Substitutions in a nanobody against a Fibrobacter conserved domain protein

The target is a conserved domain protein from Fibrobacter, possibly a single domain of it: MAFVSIGQKYGFVSAGDVFRKRLADAHAETQKVRDELNKAEAEKLETARALFKDGVPLETLILRFNLTKDQIIP

The starting nanobody, numbered sequentially like the target, is: EVQLVESGGGLVQPGRSLTLSCAASGFTVSKHFMGWYRQAPGKQRELVAAIFRDFIFYADSVKGRFTISRDNAKNSIYLQMNSLRPEDTALYYCAAFLRIGERYDPYWGQGTQVTVSS

Predicted structure:
């Protein structure tokens, strides 16, 4: 605690500050990957709904898109 | 900025073949649903074939005769049409399902005419 306090006073970066930044960077990268996956799943769902409207059989969409009937026909 | 340019249509005799091409720009074809639709005079536009990732669909009227494919390097899709029949006569459209504003709707090209006649 005293060493962190001294470092803050003189602009030094503590080992704890380095670890906290690395953890924050890892969390941000994890969230970015999750966001991209969510966008891809939403696009897949919207595509399946459009294909159903245009006459693709529901069973085909459920099987090939790995979706439920209620997701395609809300 | 989004463009779909169809080509390869023409007048052919029954039983012959044509290959339609659709060159896309402004987006990546491999990341979106792509399809071929057709519209005959006085009829509603109908889905003929679709491709999305590893999913491929054909309408029953063309199954076994038509083949959809994608070339990611050329950012293009194709429709190989074999054993053509007079009832295949239509304006053929390339479609891509893209988010336009707040909606996820097909974006259309201008179409390429296929006429199958003696």
């Amino acid at each position: 605690m005293a060493f962190v306090s001294i470092g803050q006073k003189y602009g030094f970066v503590s080992a704890g500050d380095v670890f906290r930044k690395r953890l924050a960077d890892a969390h941000a990268e994890t969230q970015k990957v999750r966001d991209e996956l969510n966008k891809a799943e939403a696009e897949k769902l919207e595509t399946a709904r459009a294909l159903f409207k245009d006459g693709v059989p529901l069973e085909t969409l459920i099987l090939r898109f790995n979706l439920t009937k209620d997701q395609i026909i809300p | 900025e989004v463009q779909l340019v169809e080509s390869g249509g023409g007048l052919v005799q029954p039983g012959r073949s044509l290959t339609l091409s659709c060159a896309a720009s402004g987006f990546t074809v491999s990341k979106h649903f792509m399809g071929w639709y057709r519209q005959a005079p006085g009829k509603q536009r109908e889905l003929v074939a679709a491709i999305f990732r590893d999913f491929i669909f054909y309408a029953d009227s063309v199954k076994g005769r038509f083949t959809i494919s994608r070339d990611n390097a050329k950012n293009s899709i194709y429709l190989q049409m074999n054993s053509l029949r007079p009832e295949d006569t239509a304006l053929y459209y390339c479609a891509a399902f893209l988010r336009i504003g707040e909606r996820y709707d097909p974006y259309w090209g201008q179409g390429t005419q296929v006429t199958v006649s003696s």

All structures, and all gains, losses and ties described here, are computed rather than measured.

The first variant carries F33Y in CDR1 and ranks far better than the starting design, which has no reliably modelled binding mode. Y33 rests against target helix residues T47, A50 and L51 and hydrogen bonds to target D54. Since only a hydroxyl is added, that bond probably helps fix the ring in place. This variant becomes the parent, the design on which further substitutions are made.

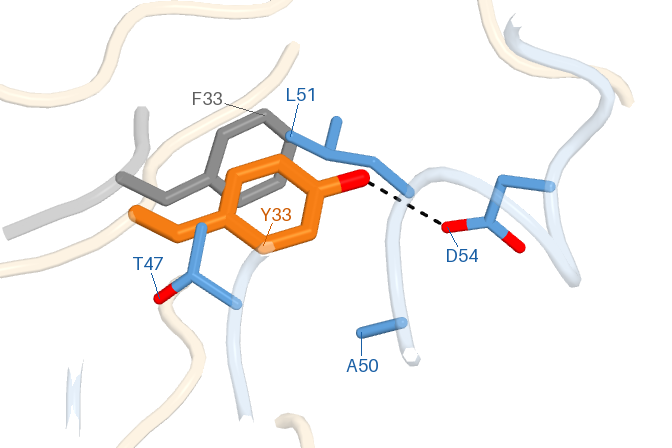
F33Y beside target T47, A50, L51 and D54, with the old side chain gray, the new one orange and target residues blue. Each close-up shows one of several predicted models, with close polar atoms joined by dashes; the text goes by what most predictions agree on, which may be fewer bonds.

Combining F52H and F55Y in CDR2 is predicted to be strongly deleterious, and the parent is kept. In the parent, F52 lies against target E43, K44, T47 and F65, while F55 meets target L51, T60, R64 and F65. The variant cannot be placed with confidence. Both substitutions add polarity around target F65, a plausible cost, although their effects cannot be separated.

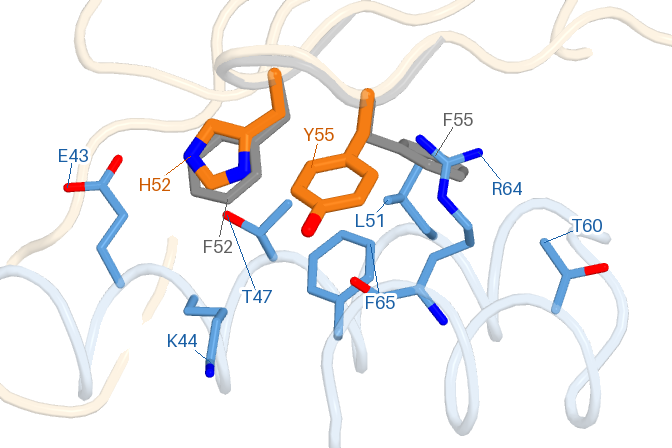
F52H and F55Y laid onto the parent's pose, near target T47, L51, R64 and F65.

With K31T, Y33F and D105V, the nanobody ranks far worse and loses its defined pose, so none is retained. In the parent, K31 only grazes target E43, and D105 makes no lasting contact. Removal of the Y33 hydroxyl, and with it the bond to target D54, is the likeliest cause, because it reverses the first substitution.

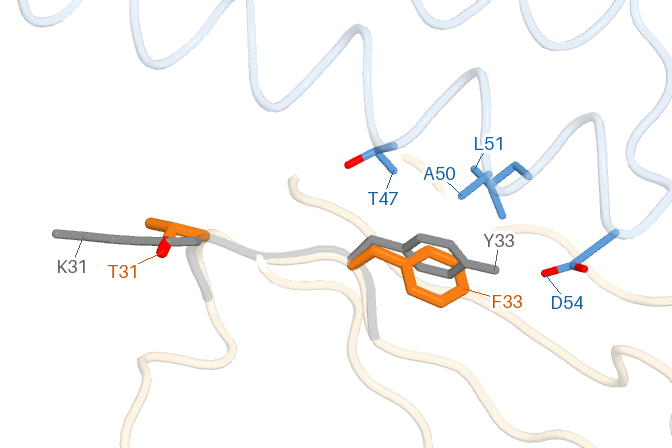
Y33F and K31T, shown with target T47, A50, L51 and D54.

The single variant F55Q is predicted to bind much more weakly and is set aside. The parent's ring covers target L51, T60, R64 and F65, whereas glutamine yields no dependable model of the complex. This patch, which probably includes the aliphatic stem of the arginine, appears to need a hydrophobic partner.

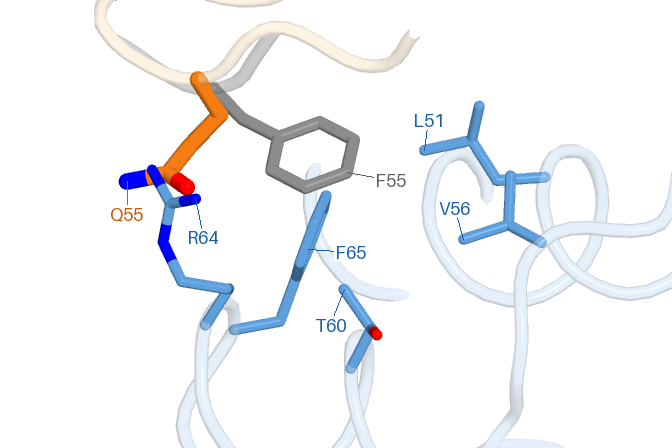
F55Q laid onto the parent's pose, among target L51, V56, T60, R64 and F65.

F52W together with F55L ranks far worse, leaving the parent in place. The two phenylalanines share target F65, and no convincing pose emerges without them. Both replacements are hydrophobic, so size and shape seem to matter as well: tryptophan may crowd one site, or leucine may underfill the other.

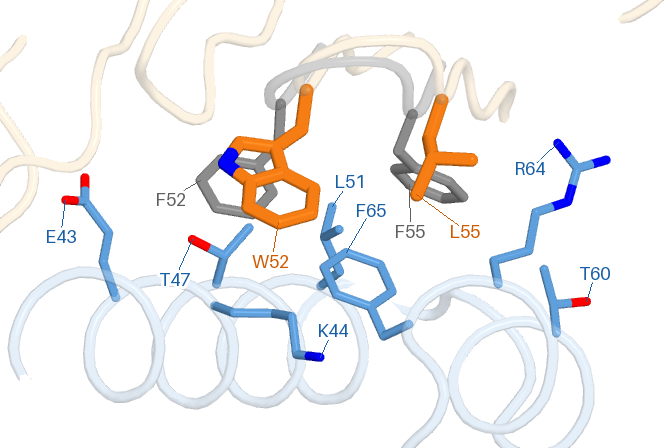
F52W and F55L with target E43, K44, T47, L51, T60, R64 and F65.

The pair D54G and Y104R is predicted to be highly deleterious and is not kept. In the parent, binder D54 hydrogen bonds through its backbone to target R64, and Y104 in CDR3 touches target E46 and hydrogen bonds to target T47. The variant has no settled placement. Glycine could loosen CDR2, or the tyrosine's contacts could be missed.

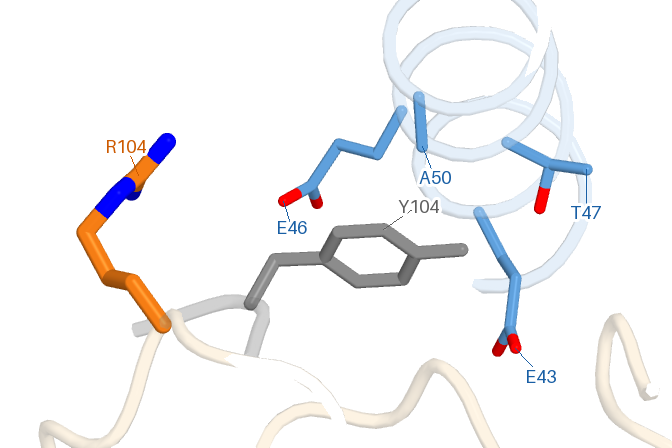
Y104R laid onto the parent's pose, near target E43, E46, T47 and A50.

A variant with F97R and Y104R, both in CDR3, is predicted to bind more tightly. R97 touches target A50 as the phenylalanine did, and R104 exchanges the tyrosine's contacts for a salt bridge to target E46. Binder R53 and R99 gain packing against target A40 and E43, respectively, while Y33 loses its contact with target A50 and its bond to target D54. Positive charge plausibly suits this acidic helix face, though this comparison credits neither arginine alone. Both join Y33 in the new parent.

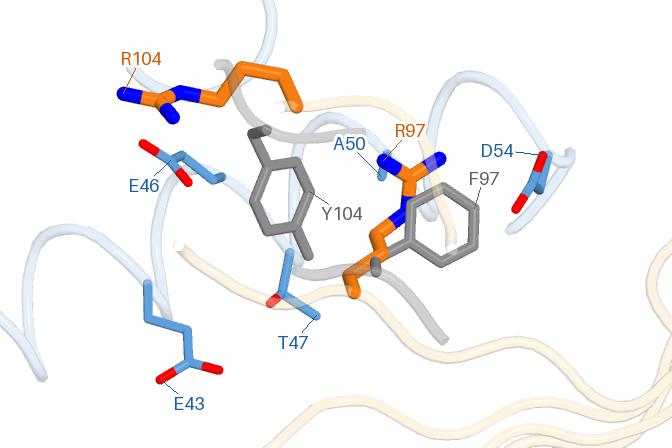
F97R and Y104R with target E43, E46, T47, A50 and D54.

Introducing R53K, F55Y and F57E into CDR2 gives a variant that ranks far worse and is dropped. In the parent, R53 hydrogen bonds to the backbone of target A40, F55 covers the patch around target L51, and F57 leans on target loop residues V56 and P57. The variant's pose is uncertain. A carboxylate beside that nonpolar loop is probably unfavorable, but any of the three changes could contribute.

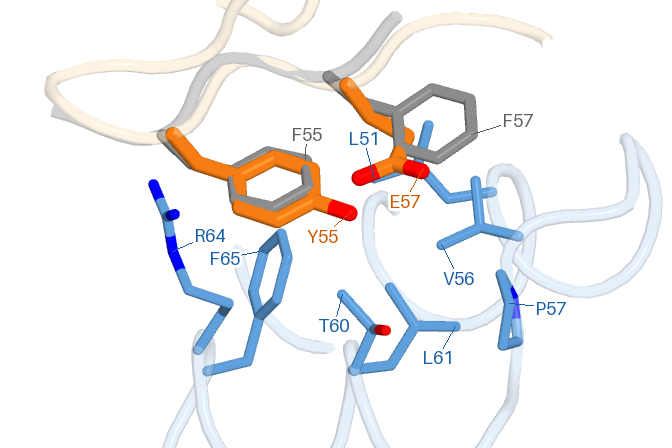
F55Y and F57E with target L51, V56, P57, T60, R64 and F65.

On its own, the reversion R97F is predicted to be strongly deleterious, so the parent keeps R97. The pose shifts, and F97 meets target P57 where the arginine met target A50. Binder H32 loses its hydrogen bond to target E43, and F52 leaves target E43 and K44. R104 therefore seems insufficient by itself to account for the gain from the arginine pair.

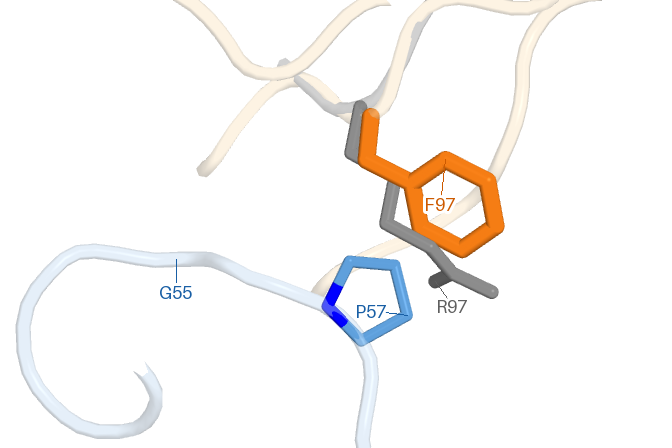
R97F near target G55 and P57, with the parent laid onto the variant's pose.

The triple substitution Y33F, F52L and F55Y ranks far worse and is not adopted. The parent's three rings together cover a surface that includes target T47, L51 and F65, and the variant finds no reliable position on it. Every variant containing F55Y fares badly, but each has other changes, so the cost of that hydroxyl remains an inference.

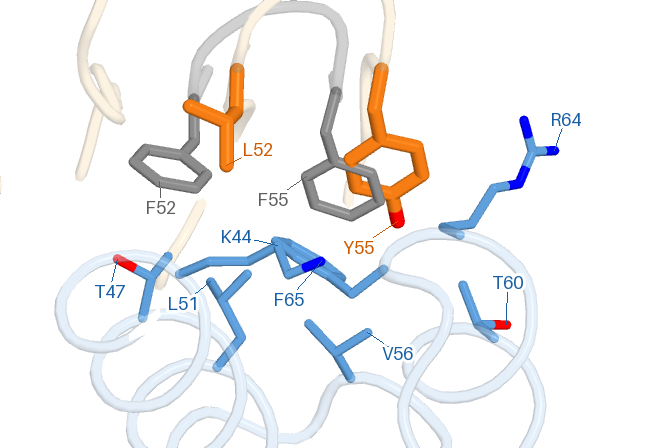
F52L and F55Y with target K44, T47, L51, R64 and F65.

A nanobody bearing Y33L, F52H and R99Y is predicted to bind far more weakly, and the parent stands. Y33 and F52 both lie against target T47 in the parent, while R99 contacts target E43 and forms a salt bridge with target E46. No trustworthy pose remains, which could reflect poorer packing, the lost charge or both.

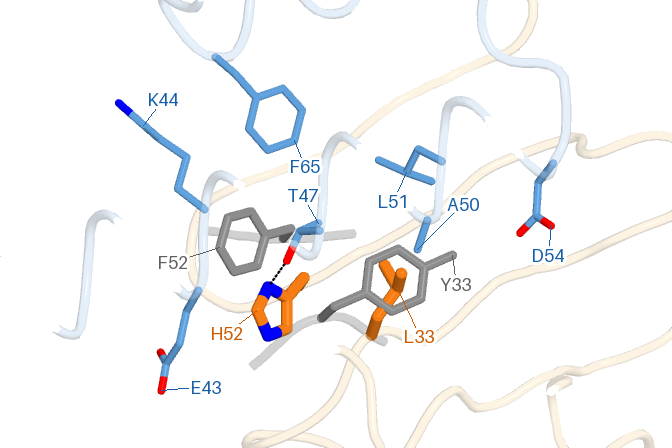
Y33L and F52H with target E43, K44, T47, L51, D54 and F65.

Y33Q alone is predicted to be roughly neutral, and tyrosine is retained. Glutamine preserves the contacts with target T47 and L51. Binder R97 gains a salt bridge to target D54, while H32 and F52 lose contacts with target E43 and R53 loses its packing against target A40. Tyrosine may be replaceable here because, in this parent, it no longer bonds to target D54.

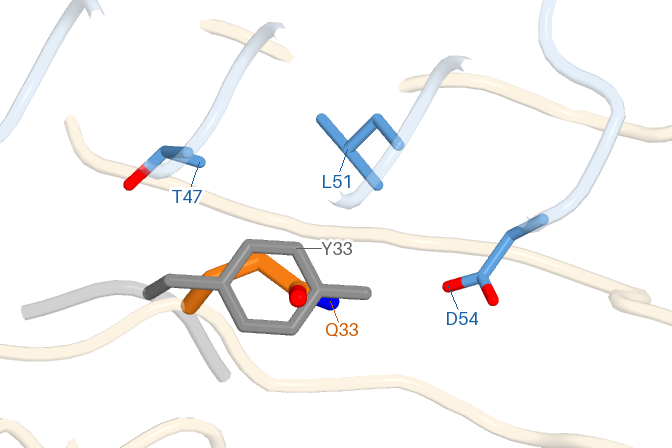
Y33Q beside target T47, L51 and D54.

The CDR3 combination R97F, E102G and P106Y ranks better. F97 extends the arginine's contact with target A50 to target E46 and T47. Y106 hydrogen bonds to target D54, where proline had no stable contact, and binder position 102 makes no persistent contact before or after. Y33 regains target A50 and its bond to target D54, and R104 adds packing against target E43, while R53 and R99 lose theirs against target A40 and E43. Because R97F alone is deleterious, one or both accompanying changes must compensate, perhaps through the new hydrogen bond or a more flexible loop. All three pass into the new parent.

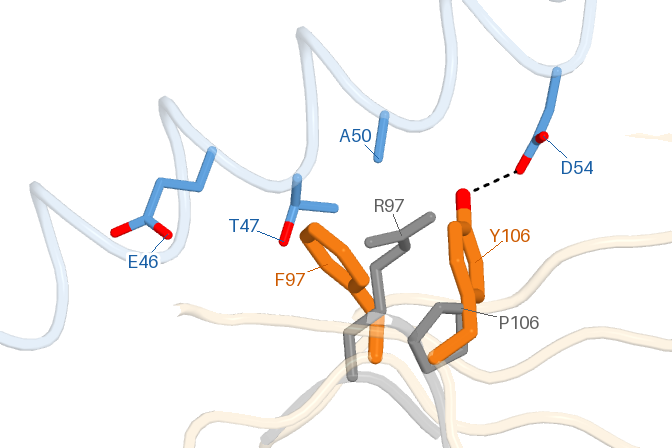
R97F and P106Y with target E46, T47, A50 and D54.

With F52W as its only change, the next variant is predicted to bind more weakly, so phenylalanine stays. Tryptophan touches the same target residues, E43, K44, T47 and F65. However, H32 loses its bond to target E43, R53 trades its bond to the target A40 backbone for a salt bridge with target E43, and Y106 gains a bond to the target A50 backbone. The larger ring may displace its neighbors, but these mixed changes do not clearly explain the decline.

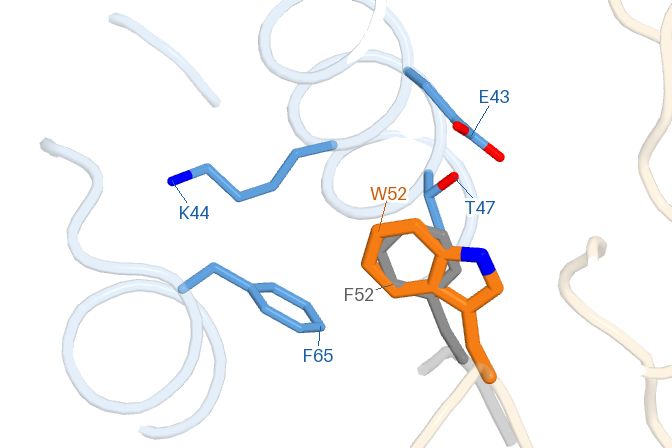
F52W among target E43, K44, T47 and F65.

Together, R53Q, F55D and Y106W are predicted to be highly deleterious, and none is carried forward. In the parent, these positions engage the target A40 backbone, the patch around target F65, and target D54, respectively. The variant cannot be positioned reliably. Given the result for F55Q, a charge at binder position 55 is a likely contributor, although both hydrogen bonds are also at risk.

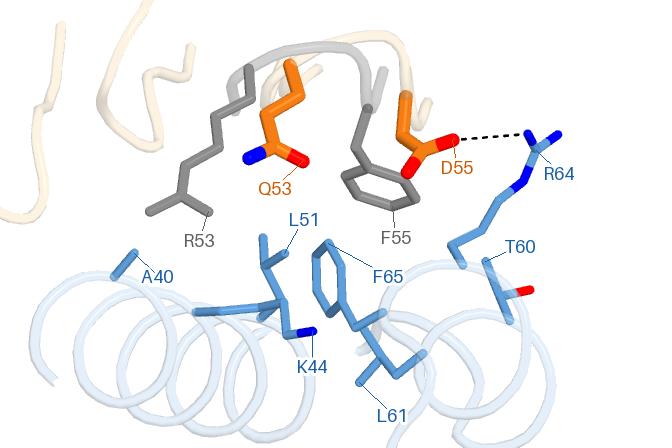
R53Q and F55D with target A40, K44, L51, T60, R64 and F65.

The variant with Y33Q, F55I and R104K ranks far worse and does not replace the parent. Q33 keeps target T47 and L51 but loses target A50 and the bond to target D54. I55 holds target R64 and F65 without reaching target L51 or T60, and K104 touches target E46 but lacks the arginine's salt bridges to target E43 and E46. H32 also loses its bond to target E43. A new backbone hydrogen bond from binder I56 to target R64 and a contact between F57 and target T60 apparently fail to offset these losses.

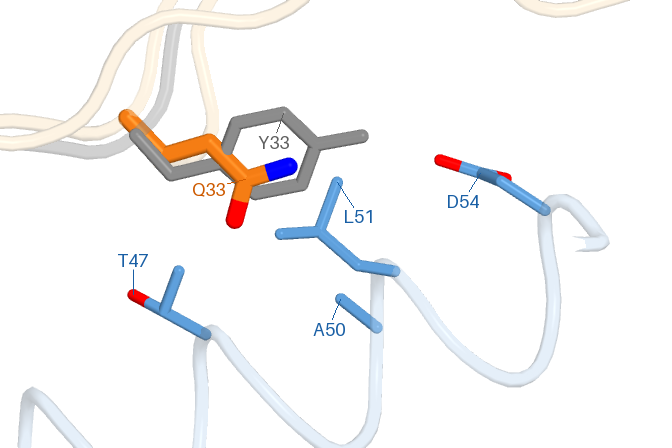
Y33Q with target T47, A50, L51 and D54.

The best design overall is the parent formed by R97F, E102G and P106Y. It ranks far better than the start, from which it differs by F33Y, E102G, Y104R and P106Y, and its interface is predicted with confidence.

Its sequence is: EVQLVESGGGLVQPGRSLTLSCAASGFTVSKHYMGWYRQAPGKQRELVAAIFRDFIFYADSVKGRFTISRDNAKNSIYLQMNSLRPEDTALYYCAAFLRIGGRRDYYWGQGTQVTVSS

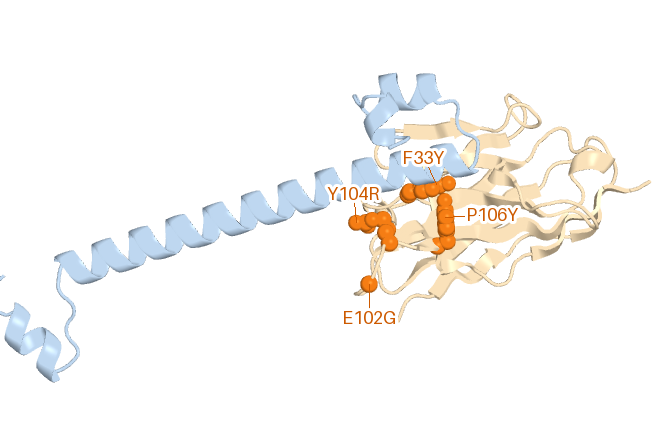
The whole final complex, with the target pale blue, the binder pale orange and side chains that differ from the start as orange spheres.

The predictions favor a binder that covers the target's nonpolar surface with aromatic rings and supplies partners for the acidic residues alongside it. In CDR2, they favor phenylalanine at position 55, against target L51, T60, R64 and F65, and at position 52, against target E43, K44, T47 and F65. Binder F57 on the target's V56 and P57 loop, and F97 over target A50, extend this packing, although F97 is favored beside R104 only when G102 and Y106 are also present.

Among polar contacts, the models favor tyrosines around target D54, which accepts hydrogen bonds from binder Y33, Y106 and framework Y37 and also touches framework L47. Target E43 and E46 are met by binder arginines at 99 and 104, helped by H32, while binder R53 and D54 tie CDR2 to target A40 and R64. The predictions argue most directly against a polar side chain such as glutamine at binder position 55, tryptophan at 52 and phenylalanine at 33. Smaller side chains at 52 or 55, tyrosine at 55, an acid at 57 and lysine at 104 also look best avoided, though that evidence comes only from combined substitutions.